Interviewer: What surface of the target does this binder cover? The target is the HTH LytTR-type domain-containing protein from Bacillota, and the chain shown may be one domain of it.
Target sequence: MKAEIKIQQCPEPYAVIYTEQITDEVQRILNYMRENAGTLIGMAEEKRYVITAEQIVKVTVQKEHTYLHTASGKFLTGKRLYEIKDMLGNAFVQISKSVLVRISACESMESDFGGMMILHLKDGGKEYVSRHYLPEFKKSIGL
Starting binder sequence, a 93-residue minibinder: GNLDIDFDEFRSDLGNILAIAFQVMERAREKLGRRYSRRSRREFEDRVGDILEEFEEEDDDDERRDYWTEDEADEFLSRLRDLYQEHVRRNAQ

Here is the predicted structure of the unmutated complex.
């Protein structure tokens, strides 16, 4: 199988496989590419779930345990917050030591006098931006 | 003690330290009422923010630690309790 890489402006990396048949080799290559394409394993009720980046609304850490929060529930992950932040990229922003939030999930914000912020999410949830992380948060949302 | 906030109850939910801080700031507004001056409120909330920032800045070489230890949470809760008690006492009417 031949492969080449072209560096160009594009919304996201993608690949096209030209083949006459979907052979086992082609299928294994597709599986490998999808395995690393922004998915995580989440645990709930002793089951493992495949969680895609698009499903995640926020990520929280409680007592050394990291949780992925989705519309369908909360899932334990073996990844640390910084690993998830690197993986999820600019769609997310860290708002405190222990919390990442999807920027597009934010609905409204209100400040206190101490330079902290209450963050209201579109799903009705509420989170808090600490003073330390407020500059990064503001930059990420265009303030 | 006289506290209308059970600080020991917060220990069961240490992952929400900022939520605890906001609840305490809200309770101060409720307890002190309409005569709670903007100046006194600003002073209190600023001090709460200072304490929180100390704990977030006290990450030494492990900038990747993403949780509060029980000792850190206990220290924060103790300082928050003392600050709240003094604040309410000074501003009670």
């Amino acid at each position: 199988m031949k492969a080449e890489i072209k560096i160009q402006q594009c919304p996201e990396p993608y690949a096209v496989i030209y083949t006459e048949q979907i052979t086992d080799e082609v299928q294994r290559i597709l599986n490998y590419m999808r395995e690393n394409a922004g998915t995580l394993i989440g645990m709930a009720e002793e089951k493992r779930y495949v969680i895609t980046a698009e499903q995640i609304v926020k990520v929280t850490v409680q007592k050394e345990h990291t949780y992925l929060h989705t519309a369908s529930g909360k899932f334990l992950t073996g990844k640390r917050l910084y690993e998830i932040k690197d993986m999820l990229g600019n769609a997310f922003v860290q708002i405190s030591k222990s919390v990442l939030v999807r920027i597009s999930a934010c609905e409204s914000m209100e400040s206190d006098f101490g330079g902290m912020m209450i963050l209201h999410l579109k799903d009705g949830g509420k989170e808090y931006v600490s003073r330390h992380y407020l500059p990064e948060f503001k930059k990420s949302i265009g303030l | 003690g006289n506290l209308d906030i059970d600080f020991d109850e917060f220990r069961s939910d240490l992952g929400n330290i900022l939520a605890i801080a906001f609840q305490v700031m809200e309770r101060a507004r409720e307890k002190l009422g309409r005569r709670y001056s903007r100046r006194s409120r600003r002073e209190f909330e600023d001090r709460v923010g200072d304490i929180l920032e100390e704990f977030e800045e006290e990450d030494d070489d492990d900038e990747r630690r993403d949780y509060w230890t029980e000792d850190e949470a206990d220290e924060f809760l103790s300082r928050l309790r003392d600050l709240y008690q003094e604040h309410v006492r000074r501003n009670a009417q």

Designer: It covers a mixed face of a domain from a family best known for binding DNA. At the centre is a greasy patch on the target's strands and the loop before them: Phe113, Met116, Met117, Ile118 and the ring of Tyr128. Around it sit charged residues, with Asp112 on one side and Arg131, Lys97 and Arg80 on the other. In the starting model, the binder's helix 2 lays Leu18, Ala19, Phe22 and Met25 over the greasy patch. Its helix 3 brings Asp50 and Glu53 to Arg131, and a loop from Arg64 to Tyr67 runs along Arg80 and Tyr82.

Interviewer: How far can these effects be trusted?

Designer: They are all computed. A structure prediction model supplies both the shapes and the interface scoring behind each verdict, and no assay stands behind any of them.

Interviewer: Round one makes three mutations on the binder: glycine 49 to alanine and glutamate 53 to methionine, both on helix 3, and arginine 64 to glycine in the loop. Do they strengthen how the binder holds onto the target?

Designer: No, predicted binding stays roughly where it was, so the parent sequence is unchanged. Ala49 now rests on the target's Met116, where glycine made only slight contact. Met53 still lies against Arg131 but gives up glutamate's salt bridge. Gly64 keeps the backbone hydrogen bond to Arg80 and loses the side-chain packing on Tyr82. Gains and losses may offset each other, but the trio can't be separated here.

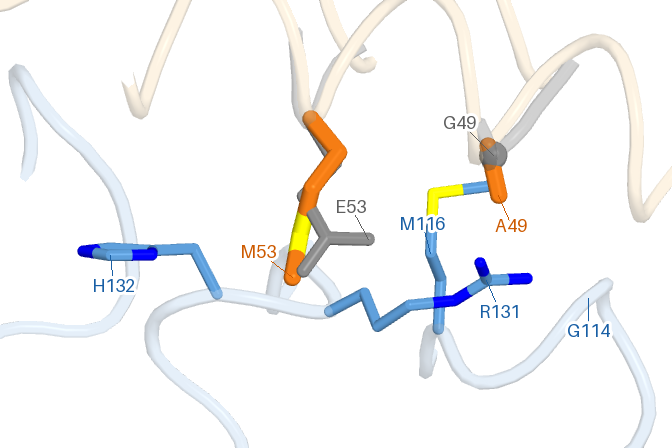
Glycine 49 to alanine and glutamate 53 to methionine on the binder (old side chains gray, new ones orange), with Gly114, Met116, Arg131 and His132 of the target in blue. These views use one predicted model apiece and draw its polar contacts as dashes; a bond that most other predictions lack is treated as absent in the text.

Interviewer: Round two takes phenylalanine 22 to leucine on helix 2, glutamate 57 to aspartate in a loop, and arginine 65 to glutamate in another loop. Would swapping the parent sequence for this variant improve the hit?

Designer: No, it's a large predicted setback, and the parent sequence stays. The whole binder shifts on the target. Phe22 had covered Asp112, Met116, Met117, Ile118 and Tyr128; Leu22 touches mainly Phe113. Asp57 does gain a hydrogen bond to His132, and Glu65 no longer puts a positive charge near Lys97. A smaller, non-aromatic residue at 22 may anchor less well, but with three mutations and a moved pose, that remains a suspicion.

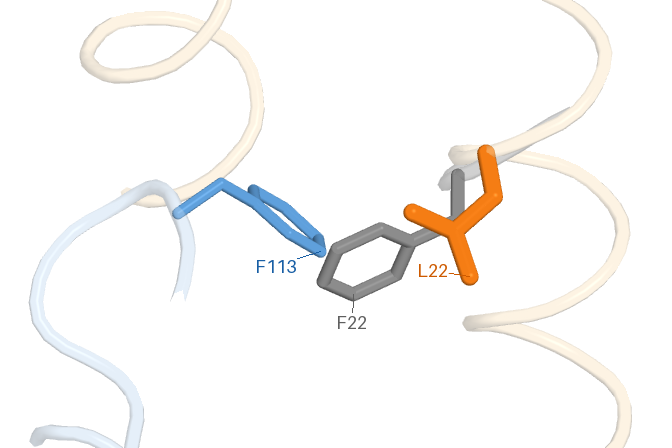
Phenylalanine 22 to leucine, with the old binder laid onto the new pose, near Phe113 of the target.

Interviewer: Round three is glycine 49 to alanine alone. Which direction does binding move?

Designer: Upward, by prediction, and this variant becomes the parent sequence. Ala49 packs on Met116 and Arg131 of the target, which glycine only grazed. The neighbouring Asp46 loses its backbone hydrogen bond to Arg131, yet the balance is still favorable. The likely reason is size: a methyl group gives helix 3 something to press against the target. The same mutation was level in round one, so its companions there may have cost something.

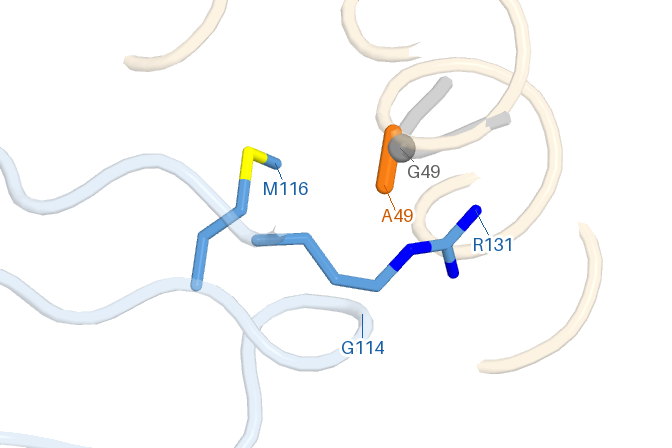
Glycine 49 to alanine, beside Gly114, Met116 and Arg131 of the target.

Interviewer: Round four is phenylalanine 22 to tyrosine, in the middle of helix 2. What's the binding outcome?

Designer: A large predicted reduction, so the parent sequence with Ala49 stands. Tyr22 still packs on Met116, Ile118 and Tyr128, but loses Phe113 and Met117. Nearby, Arg29 and Arg41 both let go of Asp112, and Ala49 loses Met116. Trp68 picks up Lys97 in exchange. My inference is that tyrosine's polar hydroxyl suits this greasy patch poorly.

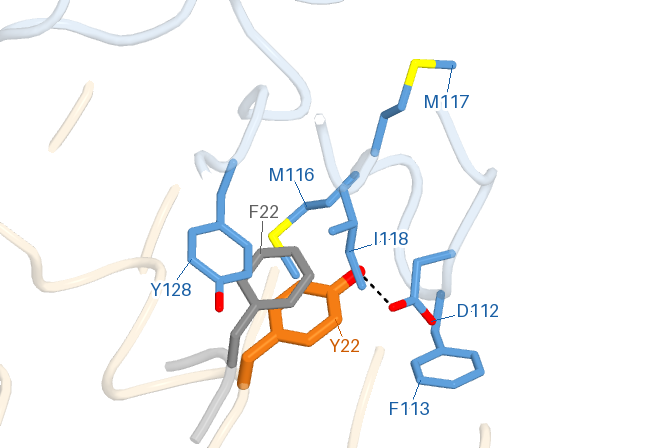
Phenylalanine 22 to tyrosine, among Asp112, Phe113, Met116, Met117, Ile118 and Tyr128 of the target.

Interviewer: Round five is glutamate 45 to isoleucine on helix 3. Does it strengthen the binder's hold?

Designer: No, binding is predicted to get weaker, and the parent sequence is kept. That may surprise, since it removes a negative charge near the target's Asp112. Residue 45 packs on Phe113 before and after. The listed losses are on helix 2: Phe22 leaves Met117, and Met25 leaves Phe113 and Met116. Nothing in Ile45's own contacts explains the drop.

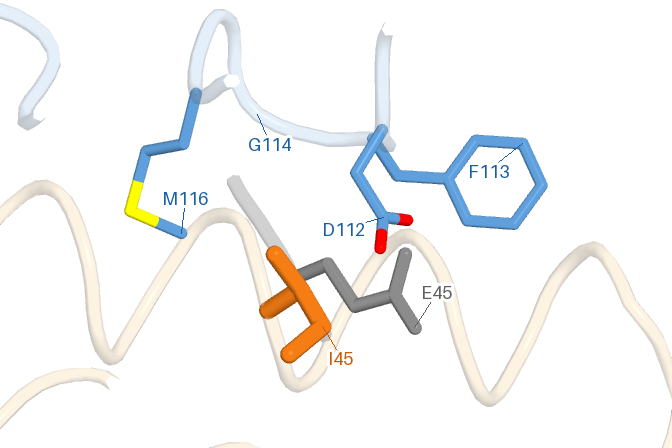
Glutamate 45 to isoleucine, near Asp112, Phe113, Gly114 and Met116 of the target.

Interviewer: Round six is arginine 64 to tyrosine, in the loop. Would that swap improve on the parent sequence?

Designer: No, it's a lateral change by prediction, and the parent sequence stays. Both residues make the backbone hydrogen bond to Arg80 and pack on Tyr82. Arginine's additional hydrogen bond to Tyr82 goes. An aromatic ring beside another aromatic ring probably makes up for it.

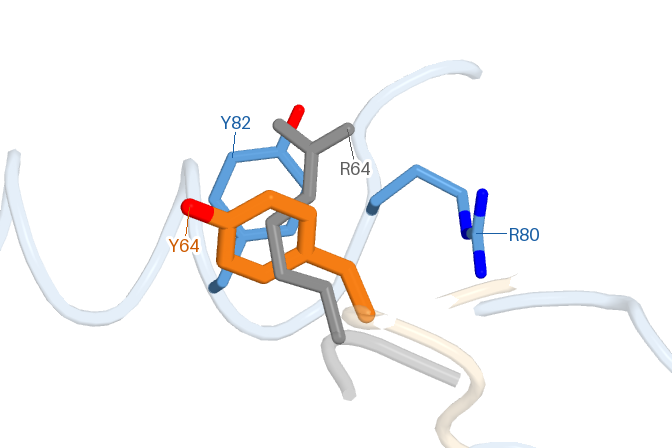
Arginine 64 to tyrosine, near Arg80 and Tyr82 of the target.

Interviewer: Round seven combines phenylalanine 22 to tyrosine, glutamate 26 to lysine, also on helix 2, and aspartate 46 to arginine on helix 3. Which way does binding move?

Designer: Downward, the model predicts, so the parent sequence holds. Tyr22 keeps Phe113, Met116, Ile118 and Tyr128 but loses Met117. Lys26 gives up a faint touch on Ile118, and Arg46 keeps only a light one on Gly114. Met25, Ala49 and Leu52 all come away from Met116, while Leu18 moves onto it. Tyr22 is the natural suspect, having fallen on its own, but this round can't isolate it.

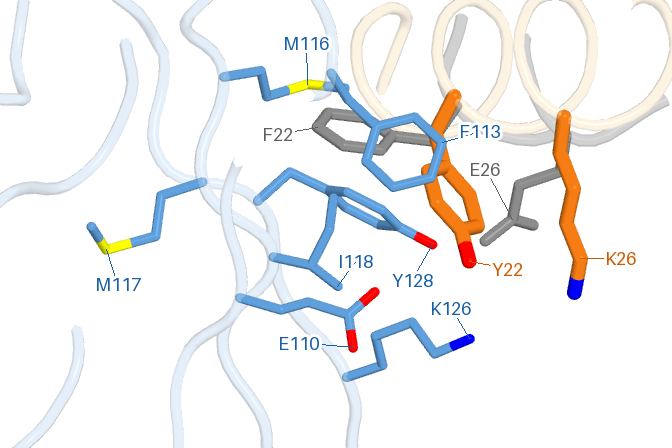
Phenylalanine 22 to tyrosine and glutamate 26 to lysine, near Glu110, Phe113, Met116, Met117, Ile118, Lys126 and Tyr128 of the target.

Interviewer: Round eight is glutamate 57 to lysine, in the loop after helix 3. What's the outcome?

Designer: No meaningful shift is predicted, and the parent sequence is unchanged. Glu57 only grazes His132, and Lys57 has no steady contact at all. Reversing a charge where so little is touching likely matters little.

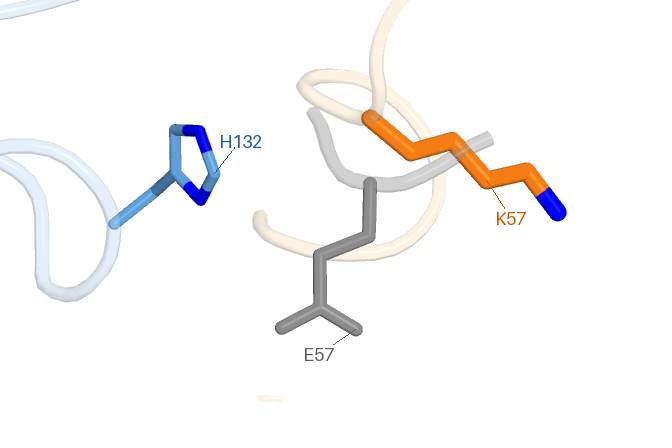
Glutamate 57 to lysine, near His132 of the target.

Interviewer: Round nine is glutamate 26 to lysine by itself. Does the binder hold on more strongly?

Designer: No, modelled binding stays about level, and the parent sequence remains. Lys26 packs on the target's Phe113, which glutamate didn't do. Against that, it sits near the like-charged Lys126, and Arg41 drops its salt bridge with Asp112. The new contact and those costs plausibly cancel.

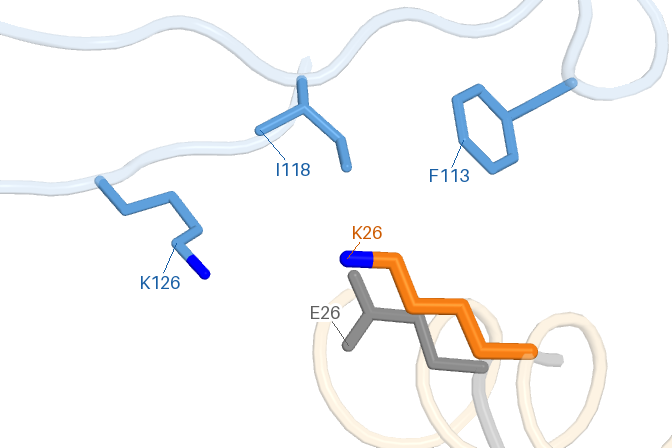
Glutamate 26 to lysine, near Phe113, Ile118 and Lys126 of the target.

Interviewer: Round ten has phenylalanine 22 to tyrosine, glutamate 45 to aspartate, and arginine 90 to glutamate on helix 4. Is that swap an improvement?

Designer: No, a predicted setback, and the parent sequence stays. Tyr22 keeps only Ile118 and Tyr128, losing Phe113, Met116 and Met117. Asp45 still packs on Phe113, and residue 90 touches nothing in either form. Arg29 also loses its contacts with Asp112 and Phe113. The thinner greasy contact at 22 fits the drop, though the three mutations arrive together.

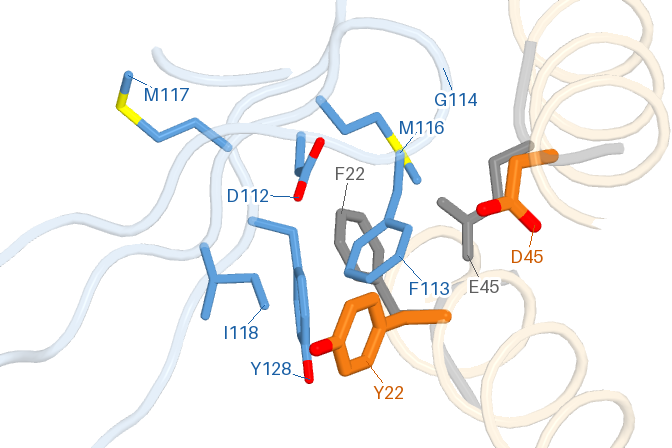
Phenylalanine 22 to tyrosine and glutamate 45 to aspartate, near Asp112, Phe113, Gly114, Met116, Met117, Ile118 and Tyr128 of the target.

Interviewer: Round eleven is glutamate 26 to arginine. Which direction does binding move?

Designer: Nowhere; the prediction is flat, and the parent sequence carries on. Arg26 loses the slight touch on Ile118 and ends up near Lys126, another positive charge. Glutamate had little contact to lose here, which probably explains the small effect.

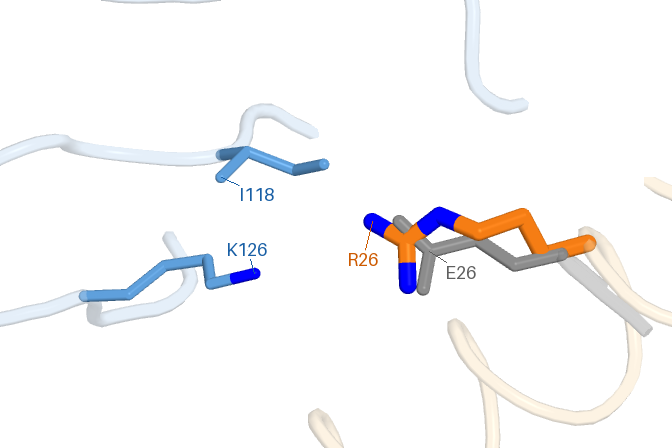
Glutamate 26 to arginine, near Ile118 and Lys126 of the target.

Interviewer: Round twelve joins aspartate 46 to arginine and phenylalanine 55 to tyrosine, both on helix 3, with arginine 64 to tyrosine in the loop. What's the outcome?

Designer: A predicted improvement, and all three mutations join Ala49 in the parent sequence. Arg46 touches Gly114 and Arg131 as lightly as aspartate did. At 55, the binder's backbone now hydrogen-bonds to Lys97, where Phe55 made only faint contact; that bond doesn't come from tyrosine's side chain. Tyr64 keeps Arg80 and Tyr82, as before. Arg29 loses its hydrogen bond to the backbone of Asp112. Since Tyr64 alone was level, the gain may lie with the other two or with the combination. The contacts don't settle it.

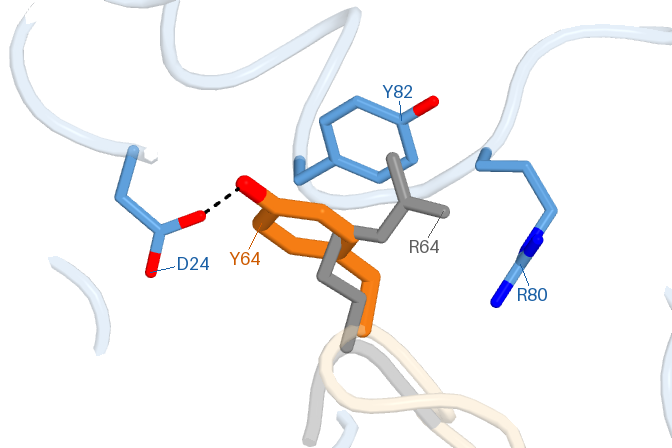
Arginine 64 to tyrosine, near Asp24, Arg80 and Tyr82 of the target.

Interviewer: Round thirteen returns to glutamate 45 to isoleucine, now on the updated parent sequence. Does it strengthen the hold?

Designer: No, binding is again predicted to weaken, and the parent sequence stays. Ile45 keeps its packing on Phe113, as it did before. This time Arg42 loses its salt bridge with Asp112, while Glu53 gains packing on Arg131. The direction repeats, but the side effects differ, so the cause stays unclear.

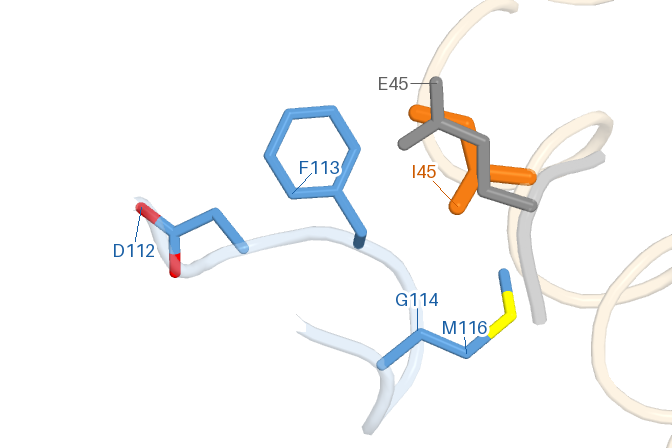
Glutamate 45 to isoleucine on the updated parent sequence, near Asp112, Phe113, Gly114 and Met116 of the target.

Interviewer: Round fourteen is isoleucine 17 to proline, near the start of helix 2. Would the swap improve the hit?

Designer: No, it's predicted to be a lateral change, so the parent sequence is kept. Residue 17 has no steady contact with the target in either form. Proline often breaks helices, but it's usually tolerated in the first turn, which may be why the interface is undisturbed.

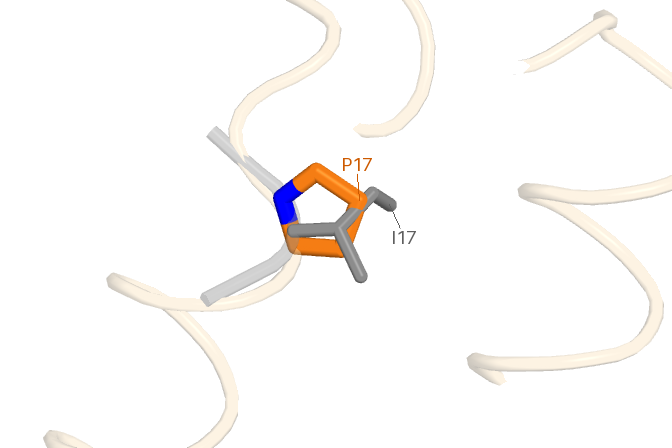
Isoleucine 17 to proline, with no target residue close enough to draw.

Interviewer: Round fifteen puts phenylalanine 22 to tyrosine alone on the updated parent sequence. Which way does binding go?

Designer: Downward, according to the model, and the parent sequence keeps Phe22. Tyr22 holds Phe113, Ile118 and Tyr128 but loses Met116. Further off, Glu56 stops packing on Lys97 and Asp66 loses its backbone hydrogen bond to Ser98, while Trp68 gains Lys97. As before, a polar hydroxyl among greasy side chains is the simplest reading.

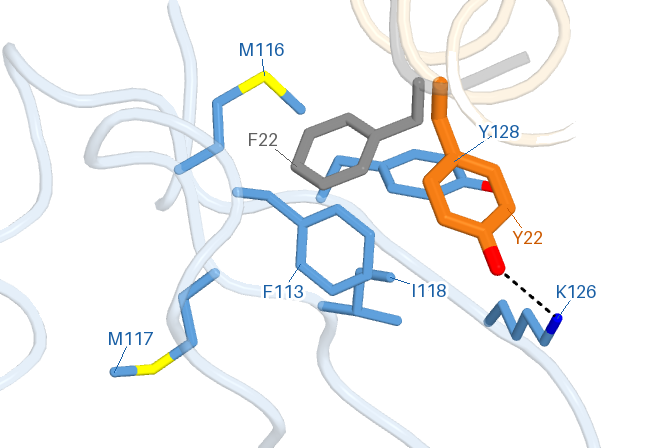
Phenylalanine 22 to tyrosine on the updated parent sequence, near Phe113, Met116, Met117, Ile118, Lys126 and Tyr128 of the target.

Interviewer: Round sixteen is glutamate 45 to aspartate, alone. What's the outcome?

Designer: No meaningful shift in the prediction; the parent sequence stays. Aspartate is shorter but carries the same charge, and it still packs on Phe113. Keeping the acid may be what keeps this one level.

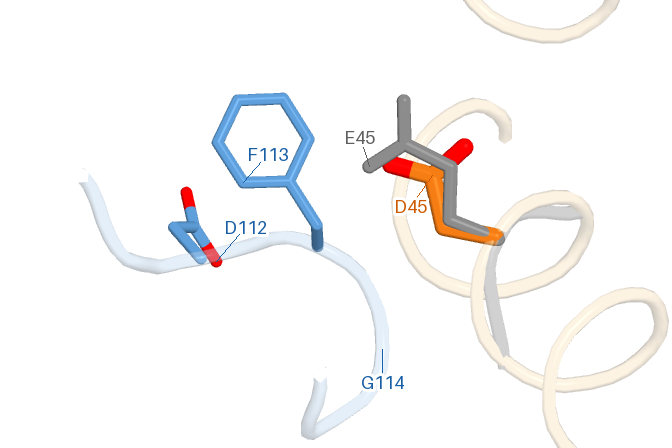
Glutamate 45 to aspartate, near Asp112, Phe113 and Gly114 of the target.

Interviewer: Round seventeen is aspartate 13 to threonine, in the loop before helix 2. Is the grip any stronger?

Designer: No, expected binding stays put, and so does the parent sequence. Neither residue steadily touches the target, so the interface has little reason to respond.

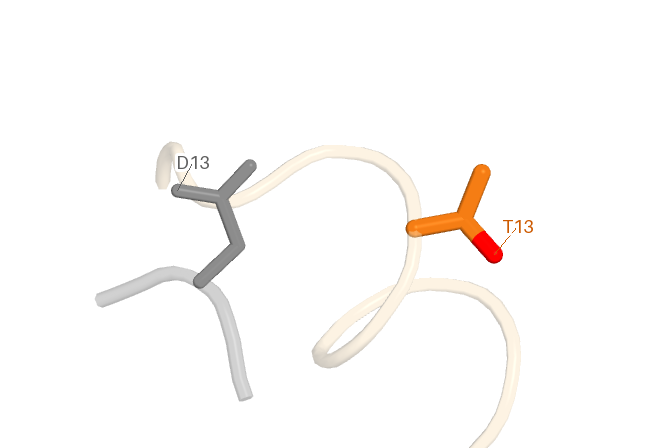
Aspartate 13 to threonine, with the old binder laid onto the new pose and no target residue close enough to draw.

Interviewer: Round eighteen is leucine 18 to lysine, on helix 2. Would that be a better hit than the parent sequence?

Designer: No, a predicted setback, and Leu18 stays. Lys18 still packs on Ser96 and Tyr128 but loses Ser130. Glu53 trades its salt bridge with Arg131 for contacts with His132, and Glu56 comes off His132 and Tyr133. A charged side chain is probably a poor replacement for a greasy one against Tyr128.

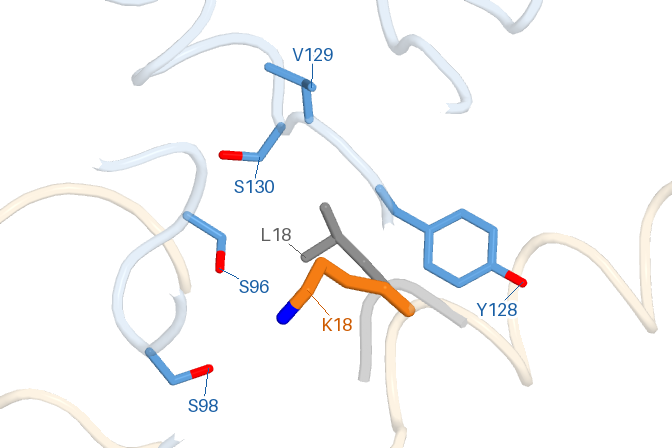
Leucine 18 to lysine, near Ser96, Ser98, Tyr128, Val129 and Ser130 of the target.

Interviewer: Round nineteen changes helix 3 in three places: arginine 41 to lysine, glutamate 45 to lysine, and arginine 46 to asparagine. Which direction does binding move?

Designer: Sharply downward, by prediction, and the parent sequence is retained. Arg41 had both a salt bridge with Asp112 and a hydrogen bond to its backbone; Lys41 has no steady contact. Lys45 gains its own salt bridge with Asp112, and Asn46 hydrogen-bonds to the backbone of Gly114. Arg42 also loses Asp112. The new polar contacts evidently don't compensate, but no single mutation can be blamed.

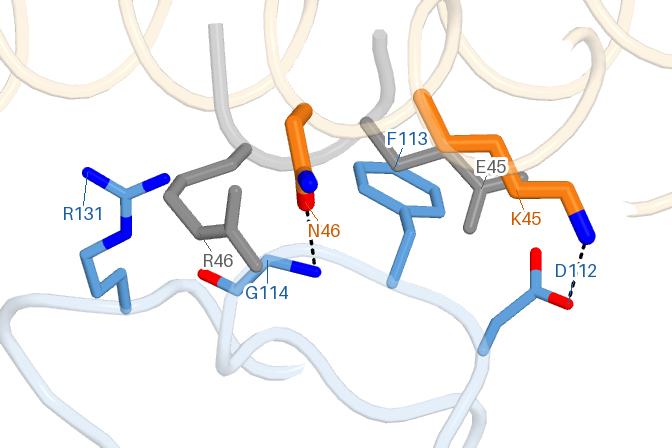
Glutamate 45 to lysine and arginine 46 to asparagine, near Asp112, Phe113, Gly114 and Arg131 of the target.

Interviewer: Where does that leave the best design?

Designer: It is the parent sequence from round twelve, with four mutations from the start: alanine 49, arginine 46, tyrosine 55 and tyrosine 64. It is predicted to bind better than the starting design, and its modelled interface is confident.
Best binder sequence: GNLDIDFDEFRSDLGNILAIAFQVMERAREKLGRRYSRRSRREFERRVADILEEYEEEDDDDEYRDYWTEDEADEFLSRLRDLYQEHVRRNAQ

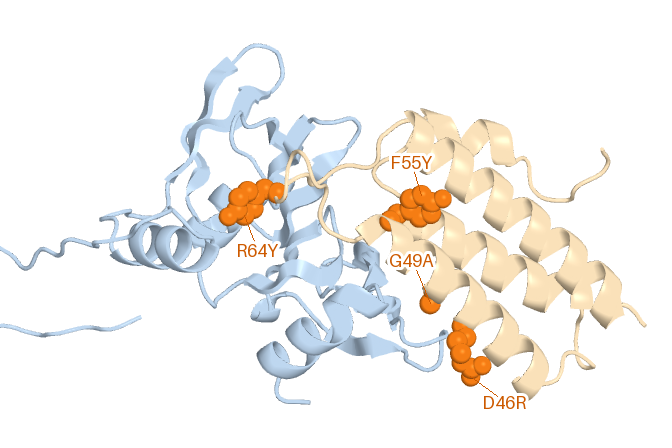
The whole complex, with the target in pale blue, the binder in pale orange, and the four side chains that differ from the start as orange spheres.

Interviewer: So what does this target want from a binder?

Designer: The predictions favor a greasy helix over the central patch. Position 22 wants phenylalanine: tyrosine alone falls twice, and leucine falls in a mixed set. Position 18 wants a greasy residue such as leucine rather than lysine. Position 49 wants a small methyl group in place of glycine.

Around that core, charges should oppose the target's. Arg41 and Arg42 face Asp112, and Asp50 and Glu53 face Arg131, as does Asp66 with Arg80. These roles are read from contacts, as none is tested alone. Position 45 breaks the simple rule: either acid is tolerated near Asp112, isoleucine weakens binding twice, and lysine appears only in a losing set.

Tyrosine at 64 is acceptable, while the benefit of arginine 46 and tyrosine 55 is known only in combination with it. Positions 13, 17, 26 and 57 look permissive, so changes there promise little. What to avoid is a polar group pushed into the greasy patch, or giving up arginine's hold on Asp112 in the hope that a new salt bridge next door will replace it.